# Designing a minibinder against an aminoglycoside acetyltransferase

The target was aminoglycoside 6'-N-acetyltransferase from Actinomycetes.

Target sequence: MELRPVVEADLDVFDVAFQGEEGASPYQWFGFTSTVALREALRTRGLLAGADNMLAVTVNGELAGRVEWLERRWGRRDTSLCWEIAIGLLPAWRGRGVGTLAQRELVRYLFTHTRVERVQATTDPENLAEIRCLEKVGFRLEGRVRRAQWRGGRWHDQLLYSLLRDELDELDELREPGELREPDAPDELRDESHDGFARTTGT

Starting binder: GLSREQKAELYAAAAERFRAAAEQFPEDQPLKGTLYFLARRRNPDGTDTYAYNLVIRDENDTPLWSRIFRMRFPRQ

Predicted complex (target, then binder):
Amino acid sequence: MELRPVVEADLDVFDVAFQGEEGASPYQWFGFTSTVALREALRTRGLLAGADNMLAVTVNGELAGRVEWLERRWGRRDTSLCWEIAIGLLPAWRGRGVGTLAQRELVRYLFTHTRVERVQATTDPENLAEIRCLEKVGFRLEGRVRRAQWRGGRWHDQLLYSLLRDELDELDELREPGELREPDAPDELRDESHDGFARTTGT
Amino acid sequence: GLSREQKAELYAAAAERFRAAAEQFPEDQPLKGTLYFLARRRNPDGTDTYAYNLVIRDENDTPLWSRIFRMRFPRQ
Repeated sequence: MELRPVVEADLDVFDVAFQGEEGASPYQWFGFTSTVALREALRTRGLLAGADNMLAVTVNGELAGRVEWLERRWGRRDTSLCWEIAIGLLPAWRGRGVGTLAQRELVRYLFTHTRVERVQATTDPENLAEIRCLEKVGFRLEGRVRRAQWRGGRWHDQLLYSLLRDELDELDELREPGELREPDAPDELRDESHDGFARTTGT
Repeated sequence: GLSREQKAELYAAAAERFRAAAEQFPEDQPLKGTLYFLARRRNPDGTDTYAYNLVIRDENDTPLWSRIFRMRFPRQ
């Protein structure tokens, strides 16, 4: 999985693929869309450091989707800018671990090439796939934002997640020199989760 | 990976963190915990450092709380 700059041909694919609940996902279907504005932005100012920020997600050179980031501010822009990230995978690439890898690489990209302290993400409480991706990257759940998103004719809550610069640096130290990725031992690397903790009423 | 004994130590530590964090929720709130492996580093001293994300969820699998923690184990 690799991130790269968007080209116009990618936008042709997105125009066709990201329509309707199946194409856009039930959690990202906000009505019909067009890439006309993105094409104009790509041609005139690019999609890398402005109002419209996007990288293409590829797997072995094949287009798999896109990642995006946009400005958020908890105060003045000059002192309190952070990035909110989003991901849209093409339907054929969902549920294959690409989302975790792509969002991890985007966060690394943003902390490397910008001076922000914080990256955040929001997702629907029922979007278990995105929730798992964020948890596997190491995002911290900060809260539930009530009735934050109009979708499908009603208001939906959003979960707010964040990852701080030093939190990513600590994780990268654990993956850094002398630690090789072990592609030949997927079961050891796939010790992904354990669900053995519970408190029931009276536990 | 971890030995059977090391997994037991990990799960005991995670269970204690779960119980401590669960105190911040109403006592009648059913809770579930999930432990995610995030990263491992091989240390020069023959140990490995592991990072995990402990996630607390409600009975509907909605996440309520999460925190990263680290453990060090002798290399297998």

Every structure and every effect on binding described here was predicted by computer, and none was measured.

Round 1. With Phe25Glu and Asn53Glu, the binder likely ranked far below its parent, the starting design. Phe25, in a binder loop, had only grazed target Arg199, while Asn53, on the second strand, had hydrogen-bonded to the backbone of target Glu135. The variant had no reliable pose. A new negative charge beside Glu135 may have been unfavorable, but either substitution could have been responsible.

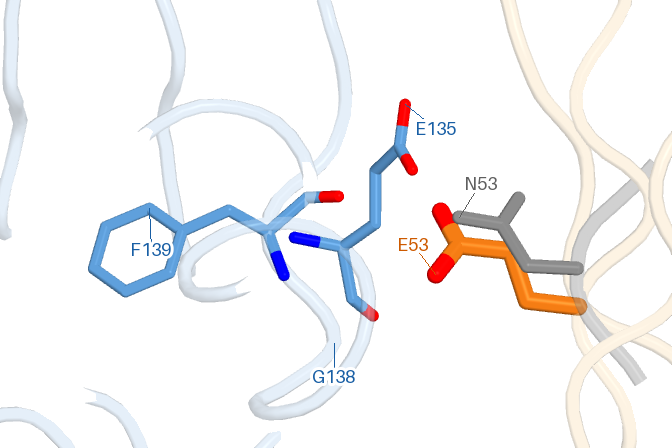
Asn53Glu near target Glu135, Gly138 and Phe139, with the old side chain in gray, the new one in orange and target residues in blue. Each close-up shows one of several predicted models, with close polar atoms joined by dashes; only those that persist from model to model count as bonds in the text.

Round 2. When Val55Gln was modeled, the complex was strongly destabilized. Val55, on the binder's second strand, had packed against target Glu135, and with glutamine there was no trustworthy placement of the binder. Valine is compact and suits strands, so a longer, polar side chain probably fitted this spot poorly.

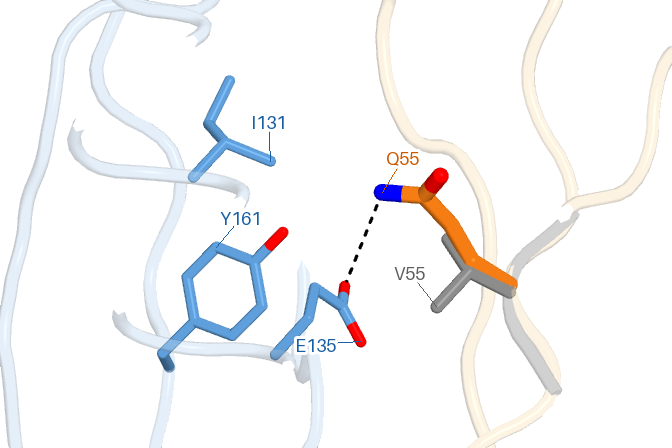
Val55Gln with target Ile131, Glu135 and Tyr161.

Round 3. Gln29Val was binding-neutral in the prediction. This binder loop residue hydrogen-bonded to target Arg199 through its backbone, and valine kept that bond, which probably explains the tolerance. Elsewhere, binder Arg40 lost its salt bridge to target Glu179 at no evident cost. The parent stayed unchanged.

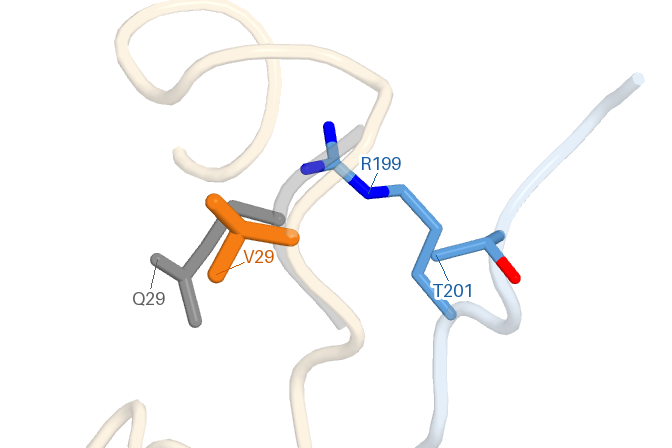
Gln29Val beside target Arg199 and Thr201.

Round 4. Applied together, Leu35Met and Arg67Leu were predicted to be detrimental to binding. On the binder's first strand, Leu35 had paired its backbone with target His194 and packed on Phe197; methionine made both kinds of contact with target Asp187 instead. On the third strand, Arg67 had rested against target Arg140 despite their like charges, whereas leucine found no lasting partner. Either change could have caused the decline.

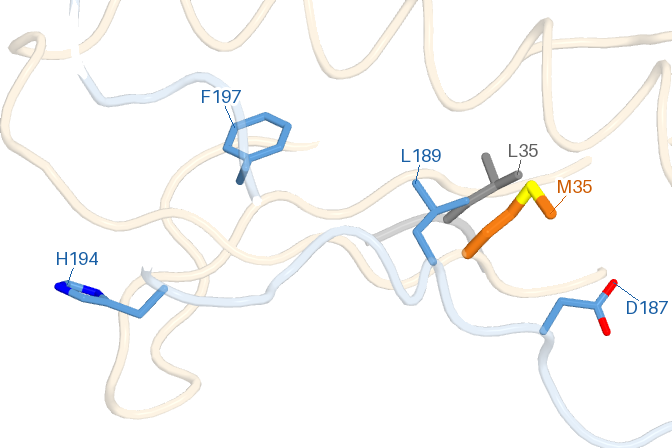
Leu35Met with target Asp187, Leu189, His194 and Phe197.

Round 5. The predicted effect of Leu31Phe on binding was neutral, and it was not kept. Leu31, in a binder loop, had packed against target Arg199 and shared a backbone hydrogen bond with it. The pose shifted, leaving phenylalanine just brushing target Asp191. The binder's helix lost its packing on target His194 and Phe197, but new contacts from Tyr11 to target Asp187 and from Gly33 to target Leu189 may have compensated.

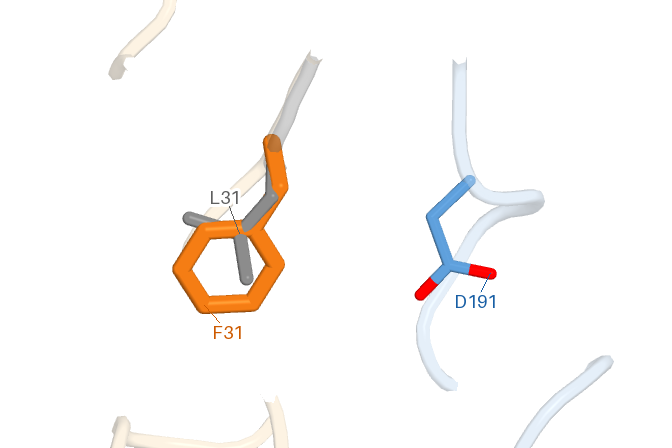
Leu31Phe near target Asp191, with the old binder laid onto the new pose.

Round 6. With Arg42Phe, the binder likely ranked above the parent, and this variant became the new parent. Arg42, on the first strand, had formed a salt bridge with target Glu182; phenylalanine packed on neighboring Arg181 instead. An aromatic ring can lie favorably against arginine, which may have been worth more than the ion pair. Binder Arg70 also stopped packing on target Glu170.

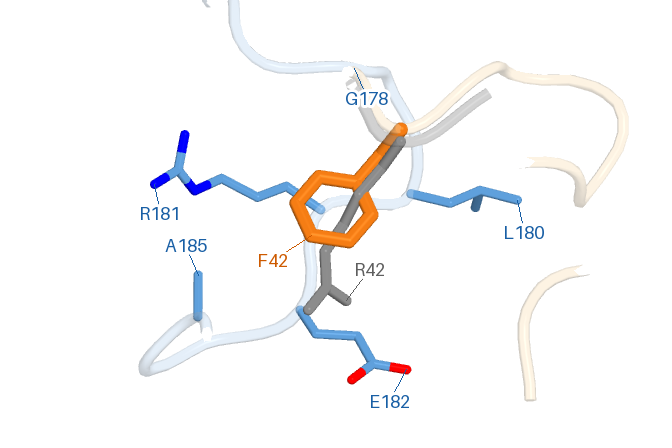
Arg42Phe with target Leu180, Arg181 and Glu182.

Round 7. When Pro30Val and Pro63Ile were modeled together, the complex was severely destabilized. Both prolines sat in binder loops, Pro30 lightly touching target Arg199 and Thr201, and Pro63 packing on target Ile131 and Leu159. No dependable pose emerged. Proline restricts the backbone, so either loop may have lost a useful shape.

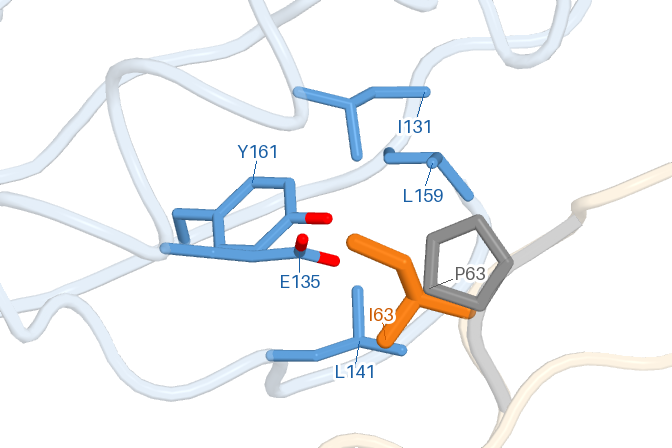
Pro63Ile near target Ile131, Leu141 and Leu159, with the variant laid onto the earlier design's pose.

Round 8. Pro63Met alone was a predicted loss for binding. Methionine gave up proline's partners, target Ile131 and Leu159, for Glu135, Leu141 and Tyr161. The pose moved, separating binder Leu38 from target Lys136, Leu171 and Arg175 and bringing binder Arg57 near the similarly charged target Arg132. With the previous round, this suggested that the site needed proline's compact shape as well as its hydrophobicity.

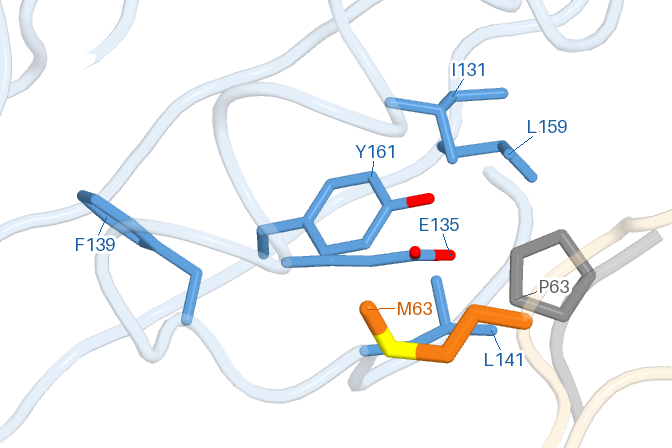
Pro63Met among target Ile131, Glu135, Leu141, Leu159 and Tyr161.

Round 9. In this binder, Pro30His and Leu38Ser were predicted to be highly detrimental to binding. Histidine made closer contact than proline had, packing on target Thr200 and Thr201 and hydrogen-bonding to the latter. On the first strand, however, serine only skimmed target Lys136 and Leu171, where leucine had packed, and binder Arg41 and Thr49 lost their contacts with target Leu174. The missing hydrophobic bulk was a plausible cause, though it was not tested alone.

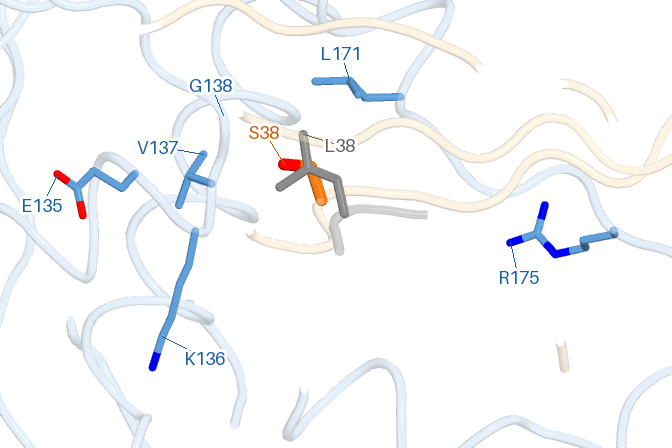
Leu38Ser with target Lys136, Gly138, Leu171 and Arg175.

Round 10. The computed effect of Leu31Trp on binding was positive, and it was carried forward. Tryptophan kept leucine's backbone bond and packing with target Arg199 while extending over Phe197 and Ala198. Binder Phe18 let go of target Ala198 and Arg199, and Asn53 gained contacts with target Gly138 and Phe139. Since phenylalanine had brought no benefit here, the gain probably reflected tryptophan's broader ring rather than aromatic character alone.

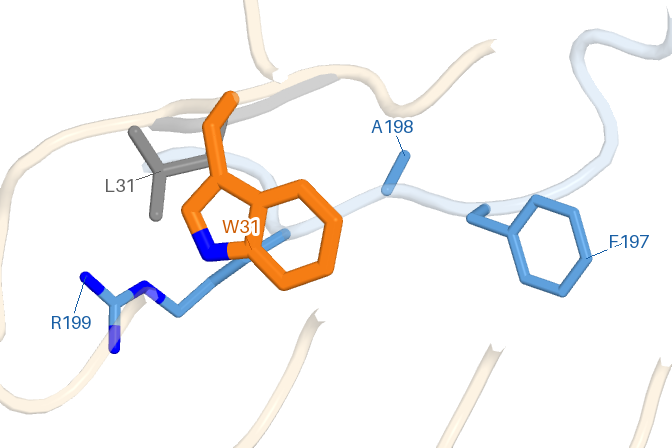
Leu31Trp against target Phe197, Ala198 and Arg199.

Round 11. With Thr34Tyr, the binder likely ranked well below the parent. Thr34, on the first strand, had packed against target Asp195 and hydrogen-bonded to it. The tyrosine variant could not be placed with confidence. Both residues carry a hydroxyl, but tyrosine holds it much farther out on a bulky ring, which may not have fitted.

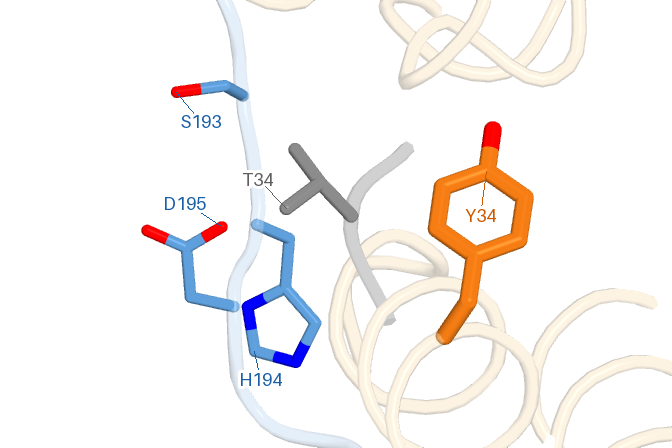
Thr34Tyr near target Ser193, His194 and Asp195, with the variant laid onto the earlier design's pose.

Round 12. When Tyr11Arg and Arg67Glu were modeled, the complex was greatly destabilized. Tyr11, on the binder's helix, had packed on target His194 and Phe197, and arginine retained only Phe197. Glutamate at position 67 might have been expected to attract target Arg140, yet it made no steady contact. The two effects could not be separated, but reversing the charge produced no salt bridge.

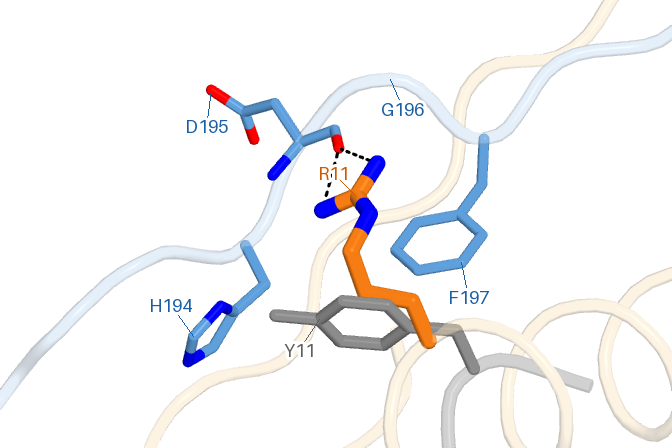
Tyr11Arg with target His194 and Phe197.

Round 13. Tyr36Phe with Phe37Val was a predicted gain for binding, and both first-strand substitutions were kept. Phe36 still packed on target Glu135 and Lys136, without tyrosine's hydrogen bond to Glu135 or its contact with Ser193. Phe37 had scarcely reached target Glu192, and valine had no consistent partner. In the shifted pose, binder Thr62 engaged target Pro125 and Leu38 packed on target Lys136, while Tyr11 and Ala14 left target Phe197. The benefit may have come from this repositioning, and neither substitution could be credited alone.

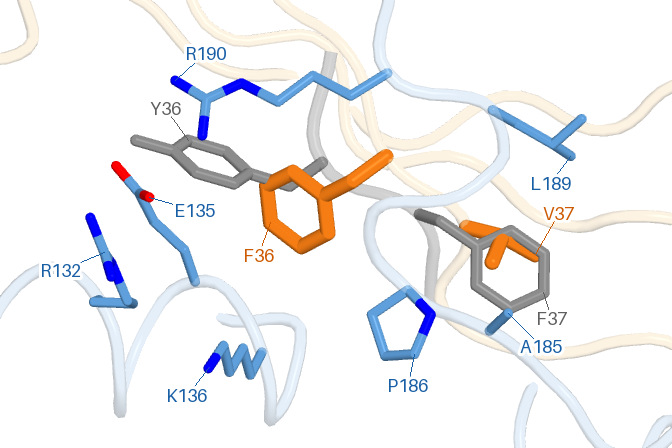
Tyr36Phe and Phe37Val with target Glu135, Lys136, Pro186 and Leu189.

Round 14. Applied to this parent, Arg19Leu and Arg70Lys were predicted to be neutral for binding, and neither was retained. Position 19, on the binder's helix, had no steady target contact with either residue. On the third strand, lysine traded arginine's salt bridge and packing with target Glu170 for packing on Leu174, suggesting that this ion pair was dispensable.

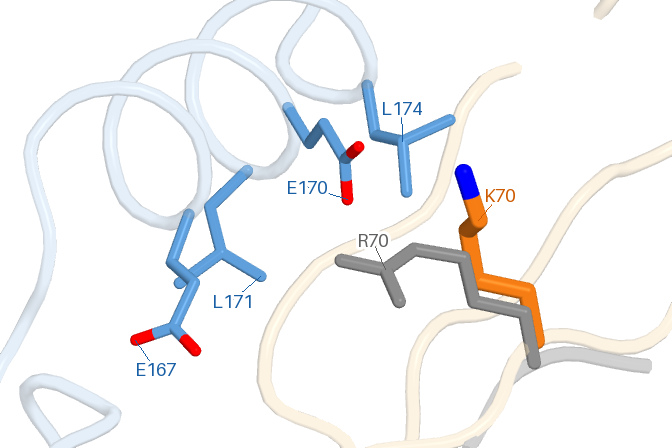
Arg70Lys near target Glu170, Leu171 and Leu174.

Round 15. The modeled effect of Asn53Arg on binding was strongly negative. Arginine kept asparagine's bond to the backbone of target Glu135 and added bonds to Gly138 and Phe139. But the pose shifted: although the binder's helix regained target Phe197, Val55 came off target Glu135 and Ser66 lost its bond to target Leu141. The longer side chain seemingly made its own contacts at its neighbors' expense.

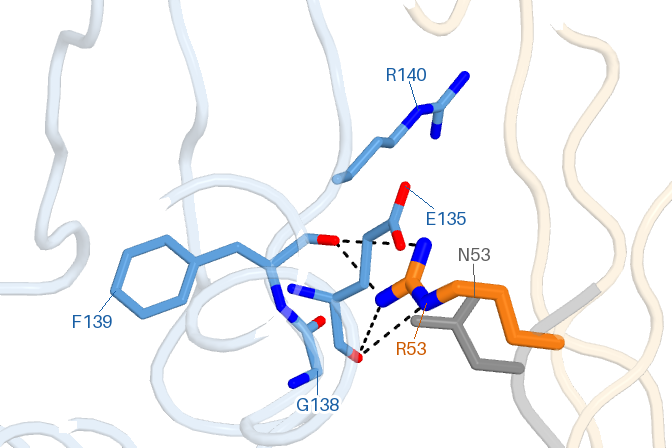
Asn53Arg with target Glu135, Gly138, Phe139 and Arg140.

Round 16. With Leu38Tyr and Phe42Leu, the binder likely ranked far beneath the parent. Tyrosine kept target Lys136 and reached Val137, Gly138 and Asp169, hydrogen-bonding to the last, but gave up leucine's contacts with Leu171 and Arg175. Leu42 packed on target Glu173 in place of Arg181, and binder Thr49 lost target Leu174. Either substitution might have loosened the hold on this helical part of the target.

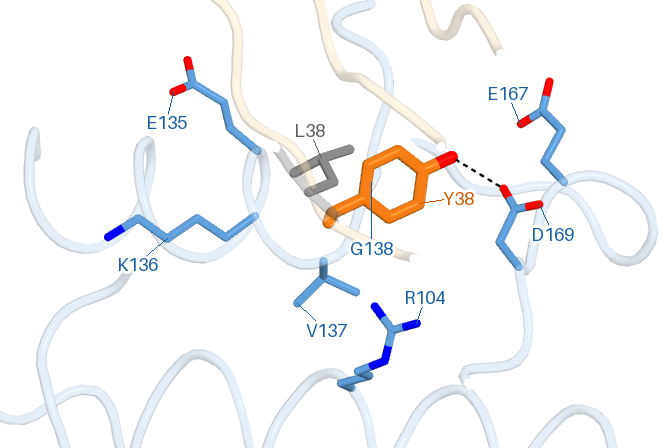
Leu38Tyr with target Lys136, Val137, Gly138 and Asp169.

Round 17. When Val37Trp was modeled, the complex was sharply destabilized. Unlike valine, tryptophan formed a backbone hydrogen bond with target Glu192. The pose changed, however, and although binder Tyr11 and Leu35 picked up target Phe197, Thr62 lost target Pro125 and Ile68 lost target Gly138. The large ring probably disturbed the arrangement reached when this position went from phenylalanine to valine.

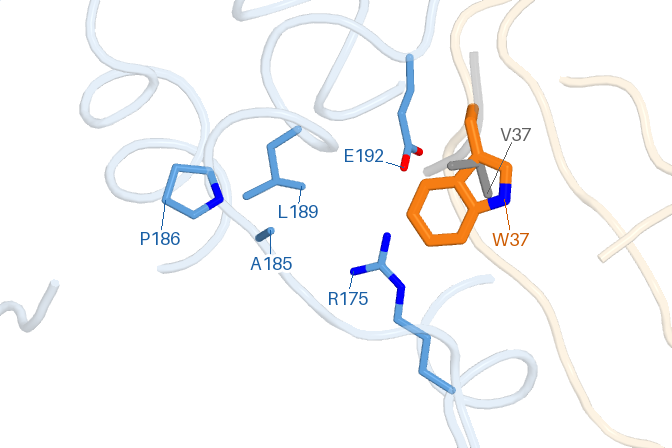
Val37Trp with target Arg175, Pro186, Leu189 and Glu192.

Round 18. Arg40Met with Ser66Asn was a predicted gain for binding, and both were kept. On the first strand, Arg40 had hydrogen-bonded to the backbone of target Glu182, whereas methionine only brushed Leu174 and Arg175. On the third strand, Asn66 preserved serine's bond to the backbone of target Leu141, added one to Phe139 and packed on Arg140. Binder Tyr11 and Ala14 also returned to target Phe197. An amide can both donate and accept hydrogen bonds along a strand edge, making Asn66 an appealing explanation, but it was never tried alone.

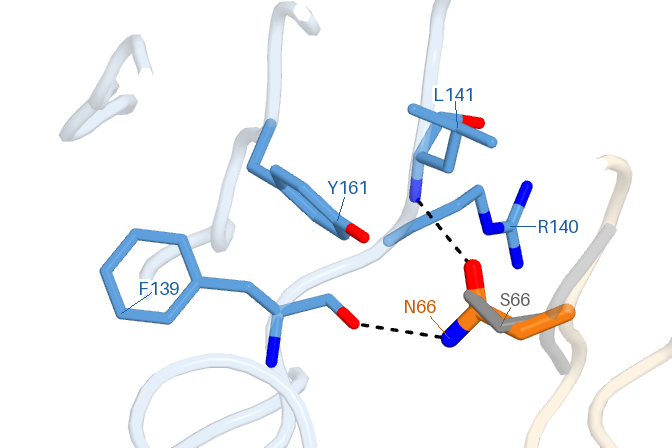
Ser66Asn with target Phe139, Arg140 and Leu141.

This last variant was the best overall, with a confidently modeled interface and predicted binding far better than that of the start. It carried Leu31Trp, Tyr36Phe, Phe37Val, Arg40Met, Arg42Phe and Ser66Asn.

Final binder: GLSREQKAELYAAAAERFRAAAEQFPEDQPWKGTLFVLAMRFNPDGTDTYAYNLVIRDENDTPLWNRIFRMRFPRQ

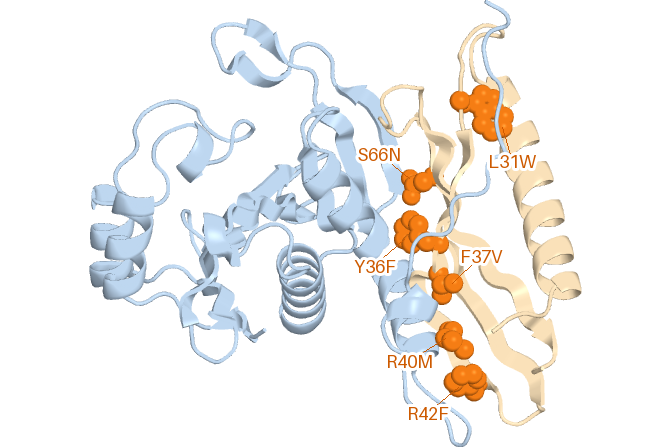
The final complex, with the target in pale blue, the binder in pale orange and side chains that differ from the start as orange spheres.

So what does this target want from a binder? Along its C-terminal loop, the predictions favored tryptophan at binder position 31, spanning target Phe197 to Arg199. Binder Tyr11, Ala14, Ala15, Phe18 and Leu35 also gathered around Phe197, while backbone hydrogen bonds from positions 26, 29, 31, 33 and 35 held the loop.

Against the target's helices, the models favored hydrophobic side chains of the right size: Phe36 on target Glu135 and Lys136, Leu38 on Lys136 and Leu171, Val55 on Glu135, and Pro63 on Ile131 and Leu159. Phenylalanine suited position 42, beside target Arg181, and a small residue suited position 37. Short polar residues were preferred near the target's backbone from Glu135 to Leu141, where binder Asn53 and Asn66 made hydrogen bonds. Salt bridges from binder positions 40, 42 and 70 appeared expendable.

The predictions argued against bulky rings at binder positions 34 and 37, long or charged side chains at 53, glutamine at 55, and replacing Pro63. Changes to Tyr11, Pro30, Leu35, Leu38 and Arg67 also fared poorly, though they were only tested in pairs. Above all, a new contact was of little use in these models when it pulled the rest of the binder out of place.